# Designing a minibinder for a Sphingobacterium plasmid mobilization protein

The target is a plasmid mobilization protein from Sphingobacterium.

Target sequence: MKDQLKKNKQTNILIRLTIEEKKMIQHFAKSEGSSTTDYLLSLGLKKVIISNRIEYLNDLRNYNFEISKIGNNINQLAKHVNQARKLKTIDSGSINVFEILMKEYLKNLAQANLFLKKVYSCFSKSI

Starting binder sequence: MSKKEIKKEKKEIKKEIKKLPKEDREFFEEHLEFVDEVEERKPEEAEAALMILTILIKIEKLENKLRELLKA

A model of the two together, with the target as the first chain:
Amino acid sequence: MKDQLKKNKQTNILIRLTIEEKKMIQHFAKSEGSSTTDYLLSLGLKKVIISNRIEYLNDLRNYNFEISKIGNNINQLAKHVNQARKLKTIDSGSINVFEILMKEYLKNLAQANLFLKKVYSCFSKSI
Amino acid sequence: MSKKEIKKEKKEIKKEIKKLPKEDREFFEEHLEFVDEVEERKPEEAEAALMILTILIKIEKLENKLRELLKA
């Protein structure tokens, strides 16, 4: 008989919930693709291991790089549109599409900014 | 990340904050000072705190740039 690589669960914790609390926890677990048990274990164990910390730092680095790339691309596009406008080689319809796209980017970026500031504030409270 | 590397990164972040309009600086100045507390209490999280502030500064600059482009 071969050895098992992980142990079976040996014990439990019983929690009492309101009906609404149970529904909310089940909903959050399902939205993450987790069982309710795994969801609660993940939160309660504060799964911040060394390998997980390295992974999230790498994700932050990649996100930092992608933000810089977006900024550079927007600068290049703005230069081309402004030059084409001065030379009258682009029509007003194309300028309107550009402006609509830039407003969409601004909206999404403002939402990301607000979200990340909230995340950082929660991070600072947990220290 | 070493104390020397953290000090260097804080100095760079201070430079980037000064490039922001004055009305945008308060949040970043306050939370950069908080990194000193992070270093003292949970030094393993100092790199993450600095990286998050760097990302937030870049996002703030991009928002300001987009607002300027849309005014023109």

All structures and outcomes described here are computed predictions, plausible but untested by experiment.

## Along helix 3 and near the target's C-terminus

The first trial takes the starting binder as its template and mutates Arg41 to Gln and Leu69 to Ala. Arg41, in binder helix 2, rests against target Ile127 and hydrogen-bonds to its backbone, while Leu69, in helix 3, touches target Ala78. The result is predicted to be a worse binder. It has no reliable placement on the target. Shortening either side chain could remove a useful contact, but the two effects cannot be separated.

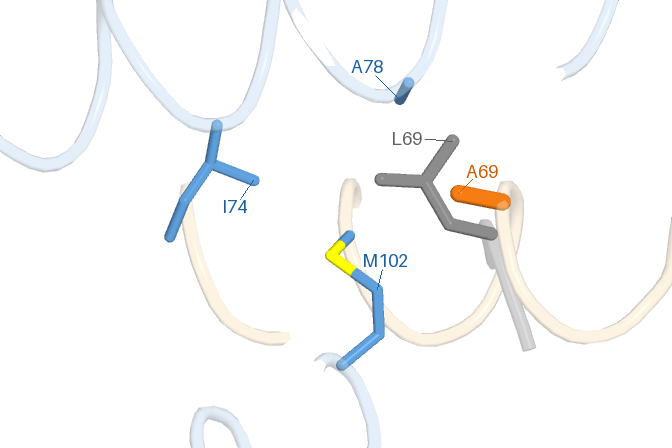
Binder Leu69 to Ala, with the old side chain in gray, the new one in orange, and target Ile74, Ala78 and Met102 in blue. These views use one predicted model apiece and draw its polar contacts as dashes; some don't hold up in repeat predictions, and the text doesn't count them.

Binder Ile59 to Val trims a helix 3 residue that sits among target Ile67, Leu109 and Asn113. The computed effect on binding is unfavorable, and the bound arrangement becomes uncertain. Valine keeps the branching of isoleucine but has one carbon fewer, so it probably underfills this largely nonpolar site.

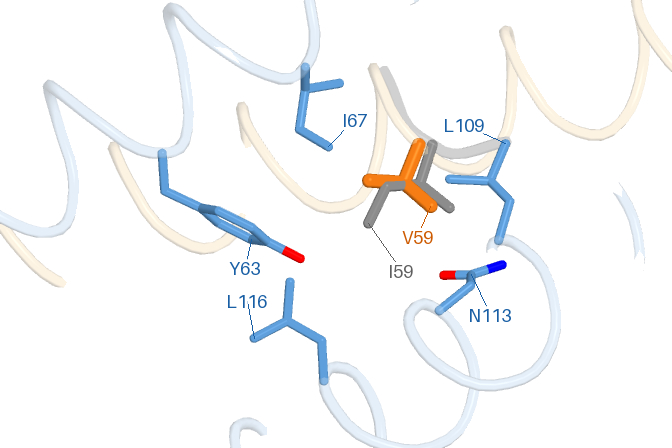
Binder Ile59 to Val, with target Ile67, Leu109, Asn113 and Leu116.

Binder Glu63 to Asp shortens a side chain that lies along target Leu106, Leu109, Ala110 and Asn113 and hydrogen-bonds to the last of these. In the modelled complex, the variant binds less favorably than the template. Its contacts cannot be assigned with confidence, but since the charge is unchanged, the reach of glutamate seems to matter.

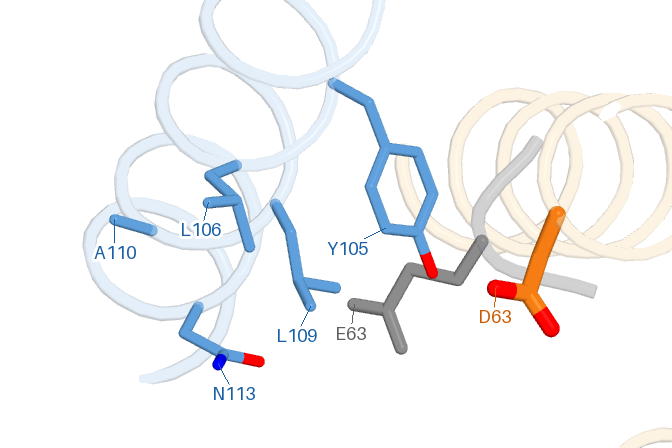
Binder Glu63 to Asp, with target Leu106, Leu109, Ala110 and Asn113.

The next trial pairs binder Lys58 to Arg with Ile59 to Val. Lys58 hydrogen-bonds to target Asn64 and Ser68 and, like Ile59, touches target Ile67. The pair leaves the predicted hold on the target looser, with no well-defined binding mode. The valine is already unfavorable alone, so this suggests only that arginine does not rescue it.

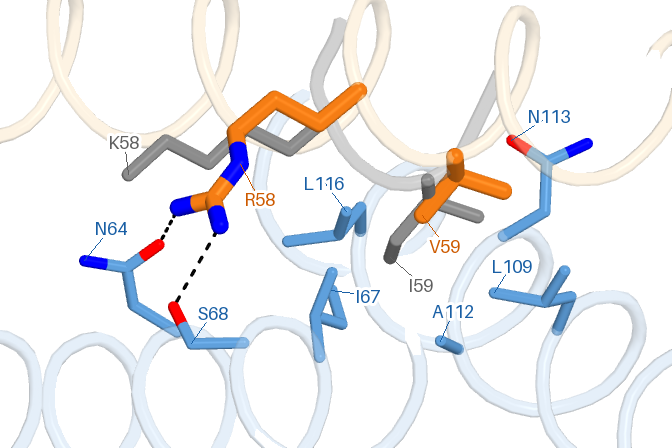
Binder Lys58 to Arg and Ile59 to Val, with target Asn64, Ile67, Ser68 and Leu109.

Binder Phe34 to Tyr and Glu63 to Tyr are tried together. Phe34, in helix 2, meets target Ser124 and Ile127, and Glu63 supplies a hydrogen bond to target Asn113. The variant is predicted to have lower affinity, and no dependable complex emerges. A rigid ring may be a poor substitute for flexible glutamate, although the added hydroxyl at position 34 could also contribute.

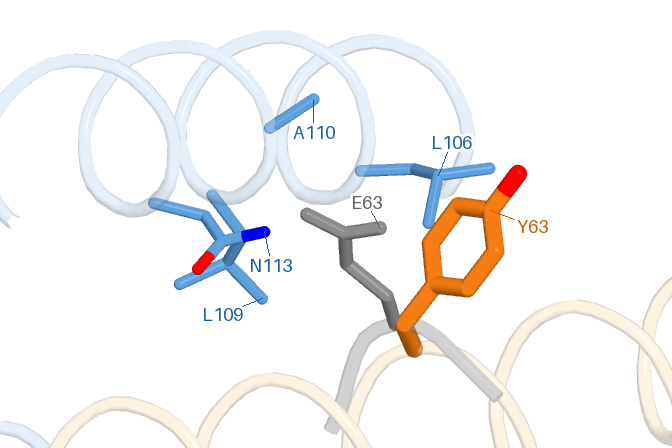
Binder Glu63 to Tyr, with target Leu106, Leu109, Ala110 and Asn113.

Binder Lys42 to His changes a loop residue beside target Ile127, and the accompanying Leu66 to Phe changes one nestled among target Ile74, Tyr105 and Leu106. With these mutations, the complex is expected to form less readily. Its geometry is unresolved, so crowding by the larger phenylalanine and loss of the loop contact are both only possibilities.

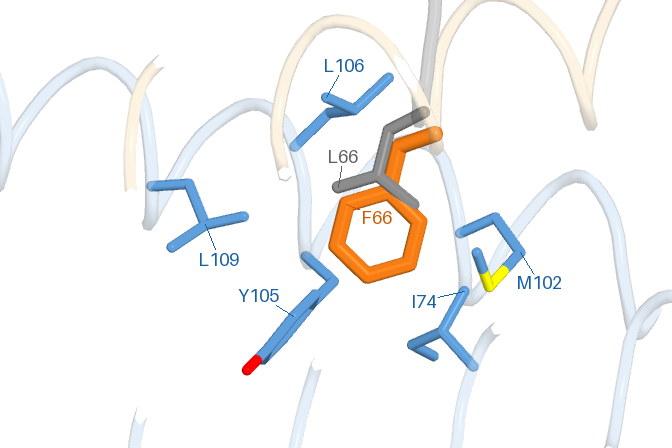
Binder Leu66 to Phe, with target Ile74, Met102, Tyr105 and Leu106.

Binder Leu69 to Met puts a longer, unbranched side chain at the contact with target Ala78. The prediction is a roughly neutral change, and the starting design remains the template. Methionine keeps that contact and also reaches target Ile74 and Phe98, while binder Glu63 loses its packing against target Leu109 and Asn113. The gains and losses may cancel.

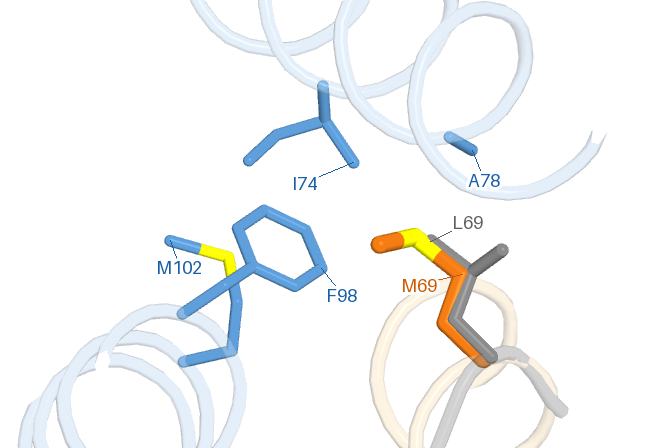
Binder Leu69 to Met, with target Ile74, Ala78, Phe98 and Met102.

## The central face of helix 3

The next trial mutates binder Ile55 to Thr and Leu62 to Tyr. Ile55 lies against target Leu60, Tyr63 and Asn64, and Leu62 against target Ile74 and Leu109. The computed effect is strongly favorable, and this variant becomes the template.

Thr55 hydrogen-bonds to target Asn64 and touches target Ile67 and Leu116, while Tyr62 covers target Gly71 and Ile74. Threonine plausibly gives the asparagine a polar partner, and glycine, lacking a side chain, leaves room for a ring. Neither mutation is tested alone, so the credit belongs to the pair. Distant contacts shift too: binder Val38, Lys42 and Glu45 gain contacts with target Phe123, Ser126 and Ile127, respectively. Binder Leu53 parts from target Tyr120, and binder Glu60 loses its polar links to target Asn113 and Lys117.

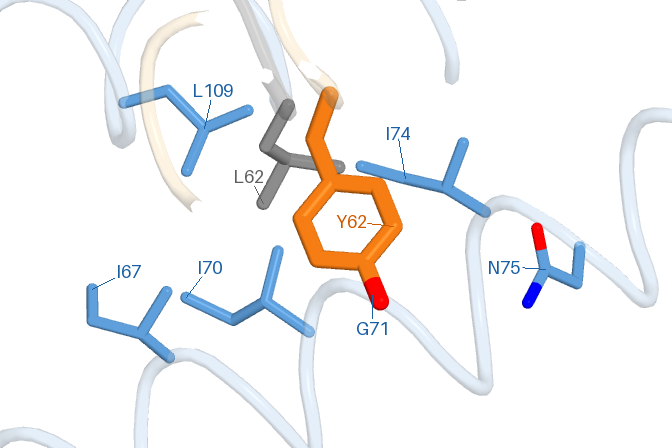
Binder Leu62 to Tyr, with target Ile67, Gly71, Ile74 and Leu109.

On this template, binder Ile52 to Val is combined with Lys65 to His. Ile52 sits among target Leu60, Tyr120 and Phe123, while Lys65 touches target Ile74 and hydrogen-bonds to target Asn75. The modelled variant binds far less favorably than the template. Val52 trades target Phe123 for Leu116, and His65 stays against Ile74 without the hydrogen bond. Either loss could explain the drop.

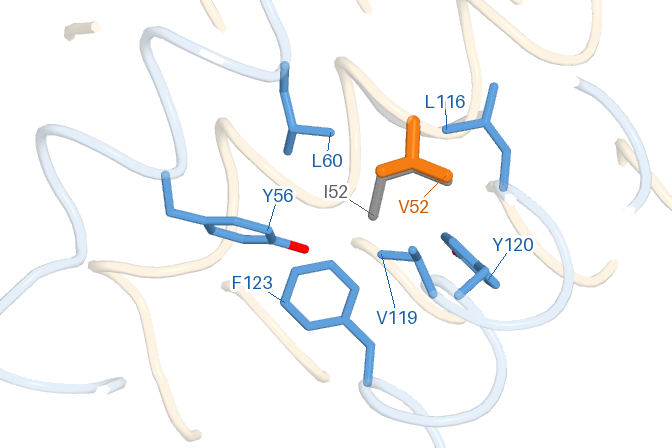
Binder Ile52 to Val, with target Leu60, Leu116, Tyr120 and Phe123.

Binder Glu44 to Gln neutralizes a residue touching target Arg53, while Ile52 to Trp enlarges the one facing target Leu60, Tyr120 and Phe123. Together they leave the predicted hold much looser. The binder no longer settles into a trustworthy position. Tryptophan may be too bulky for this site, and removing a negative charge near arginine may add to the cost.

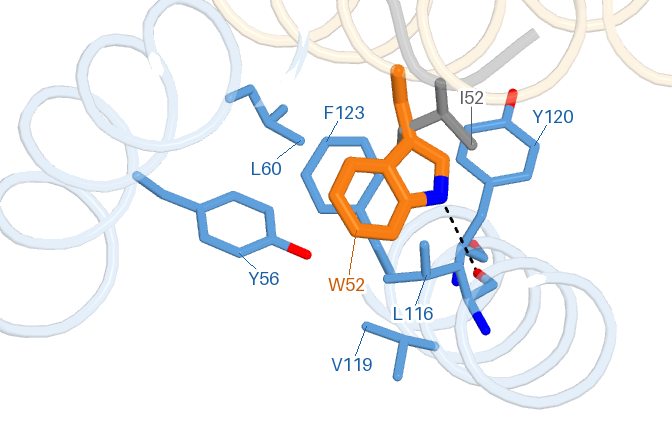
Binder Ile52 to Trp, with target Tyr56, Leu60, Tyr120 and Phe123.

Binder Ile59 to Trp and Tyr62 to His come next. In the template, Ile59 contacts target Ile67, Leu109, Ala112 and Asn113, and Tyr62 lies over target Gly71 and Ile74. The pair is predicted to lower affinity sharply, and the new contacts are too uncertain to read. Tryptophan may overfill its site, while histidine offers less nonpolar surface than tyrosine.

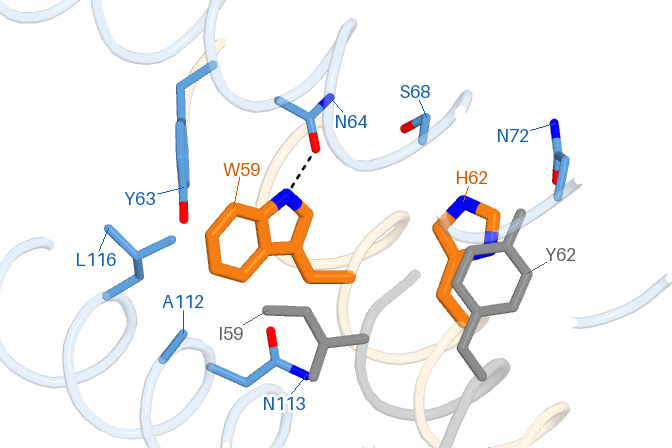
Binder Ile59 to Trp and Tyr62 to His, with target Tyr63, Asn64, Ser68, Ala112 and Asn113.

## The outer turns of helix 3

Binder Leu70 to Lys places a charge where leucine leans on target Glu99, Met102 and Lys103. With this mutation, the complex is expected to form much less readily. Lys70 only grazes Met102 and makes no salt bridge with Glu99. Despite its charged neighbors, the site appears to need nonpolar bulk against the methionine and the carbon portions of the residues around it.

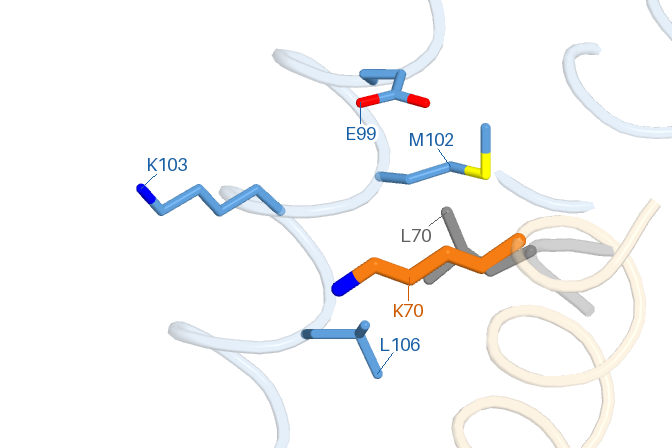
Binder Leu70 to Lys, with target Glu99, Met102, Lys103 and Leu106.

Binder Ala48 to Met and Arg67 to Met alter residues touching target Tyr56 and Leu106, respectively. The result is predicted to be a far worse binder. Met48 spreads across target Arg53, Tyr56, Leu57, Leu60 and Phe123, and Met67 keeps the Leu106 contact. However, binder Val38 loses target Phe123, and binder Glu44 loses target Arg53. Bulk at position 48 may displace its neighbors, though the lost charge at 67 could matter too.

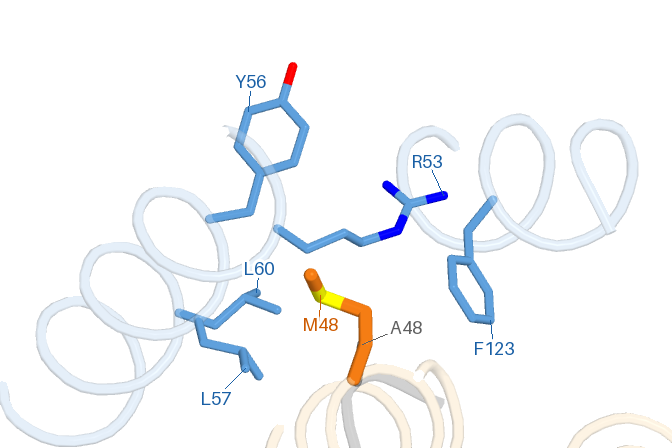
Binder Ala48 to Met, with target Arg53, Tyr56, Leu57, Leu60 and Phe123.

Binder Met51 to Leu changes the side chain resting on target Leu60 and Arg61. The computed effect is favorable, and Leu51 joins Thr55 and Tyr62 in the template. Leucine keeps the same partners, and binder Ala48 now also touches target Phe123. The contacts explain little here, but leucine is less flexible than methionine and may cost less to fix in place.

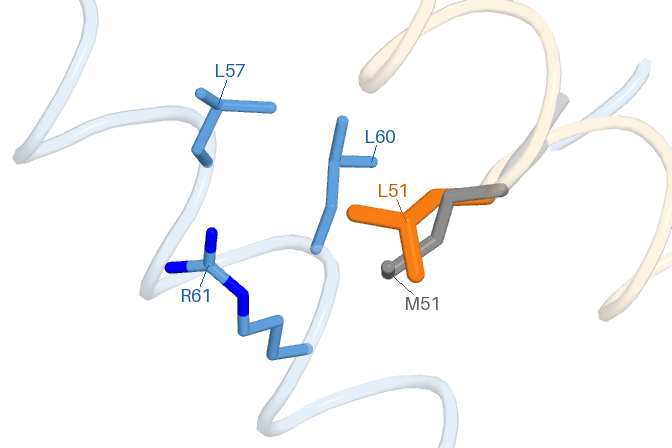
Binder Met51 to Leu, with target Leu57, Leu60 and Arg61.

## Helix 2 and the charged rim

Binder Phe34 to Lys replaces a ring that now lies against target Tyr120, Ser124 and Ile127. In the modelled complex, the variant binds less favorably than the template. Lys34 finds no lasting partner, binder Val38 loses target Phe123, and binder Arg41 and Lys42 slip away from Ile127. The ring probably helps seat this whole region against the target's C-terminal end.

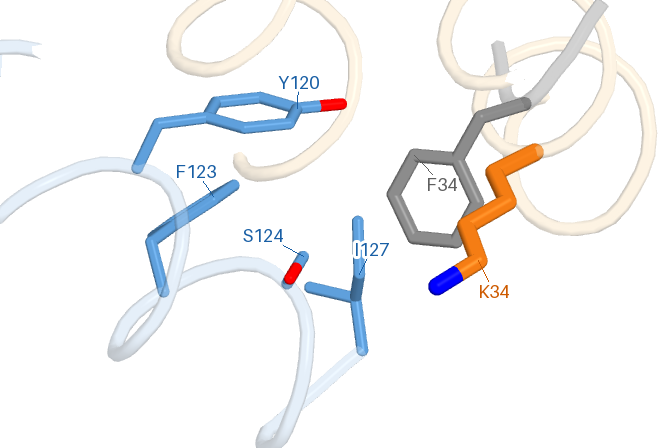
Binder Phe34 to Lys, with target Tyr120, Phe123, Ser124 and Ile127.

Binder Glu40 to Lys is paired with Leu70 to Lys. Glu40 has no persistent contact with the target, whereas Leu70 still meets target Glu99, Met102 and Lys103. The mutations leave the predicted hold looser. Lys40 also stays free, and Lys70 retains only Met102. Losing the leucine is the likelier cause, given its earlier result, and new contacts from binder Tyr62 and Leu69 apparently do not compensate.

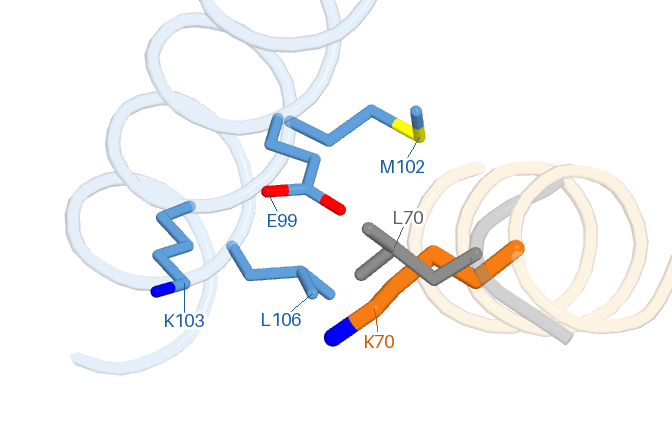
Binder Leu70 to Lys, beside target Glu99, Met102, Lys103 and Leu106.

Binder Glu45 to Val and Glu47 to Trp replace acids with nonpolar residues. Glu45 forms a salt bridge with target Arg53 and touches target Phe123 and Ile127, while Glu47 pairs with target Arg61 and touches target Leu57. The variant is predicted to have much lower affinity. Val45 keeps the nonpolar contacts, but Trp47 merely brushes Leu57. The loss of the salt bridges is the likely reason.

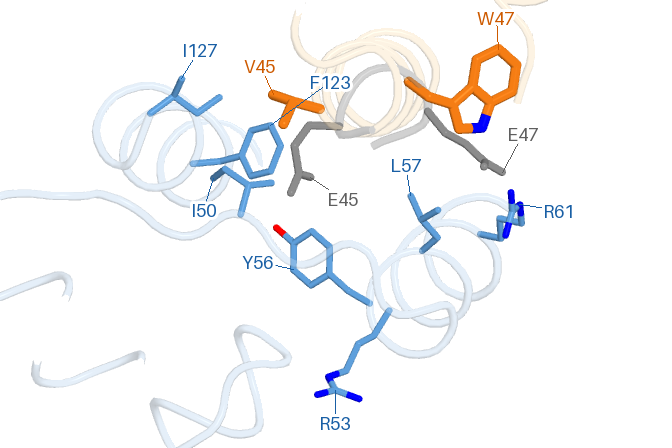
Binder Glu45 to Val and Glu47 to Trp, with target Arg53, Leu57, Arg61, Phe123 and Ile127.

Binder Glu45 to Asn changes the same partner of target Arg53, this time alongside Leu56 to Met, at a position facing target Leu116 and Lys117. The complex is expected to form far less readily. Asn45 loses the salt bridge and only skims target Phe123, Met56 retains just Leu116, and binder Thr55 parts from target Ile67. The result fits a need for charge and length at position 45, though the methionine may share the blame.

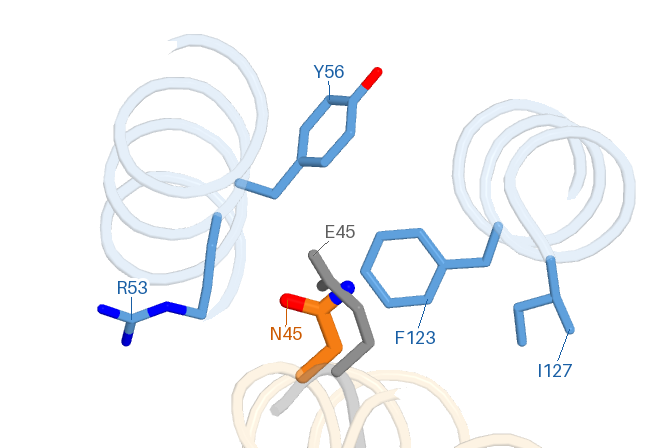
Binder Glu45 to Asn, with target Arg53, Tyr56, Phe123 and Ile127.

## The whole interface

The best design carries Met51 to Leu, Ile55 to Thr and Leu62 to Tyr. It is predicted to bind far better than the starting design, and its interface is modelled with confidence.

Final binder sequence: MSKKEIKKEKKEIKKEIKKLPKEDREFFEEHLEFVDEVEERKPEEAEAALLILTTLIKIEKYENKLRELLKA

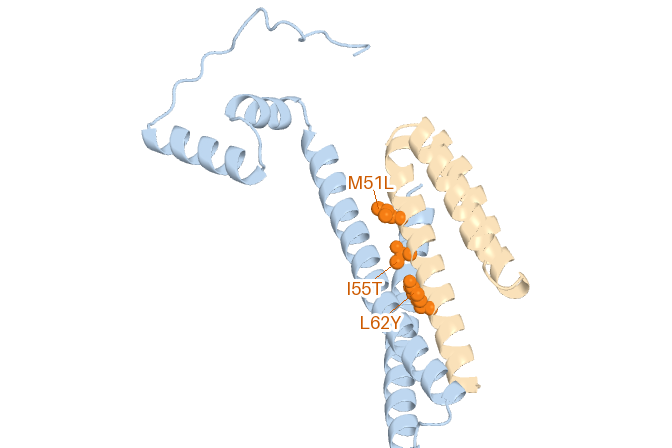
The whole final complex, with the target in pale blue, the binder in pale orange and the side chains that differ from the start as orange spheres.

The predictions favor a binder whose helix 3 presents a stripe of medium-sized nonpolar side chains: Leu51, Ile52, Leu56, Ile59, Leu66 and Leu70. Within that stripe, they favor the combination of a small hydrogen-bonding residue, Thr55, at target Asn64 and an aromatic ring, Tyr62, over target Gly71. Binder position 69 accepts leucine or methionine, and Phe34 on helix 2 provides a nonpolar surface for the target's C-terminal end.

Long polar side chains line the edges. Binder Glu45 and Glu47 pair with target Arg53 and Arg61, binder Lys58 and Lys65 donate hydrogen bonds, and binder Glu63 reaches the backbone of target Ala110.

The clearest changes to avoid, each predicted to weaken binding on its own, are shortening binder Ile59 or Glu63 and placing lysine at position 34 or 70. Paired mutations also argue, less directly, against extra bulk at binder positions 48, 52, 59 and 66 and against removing the acids that face the target's arginines.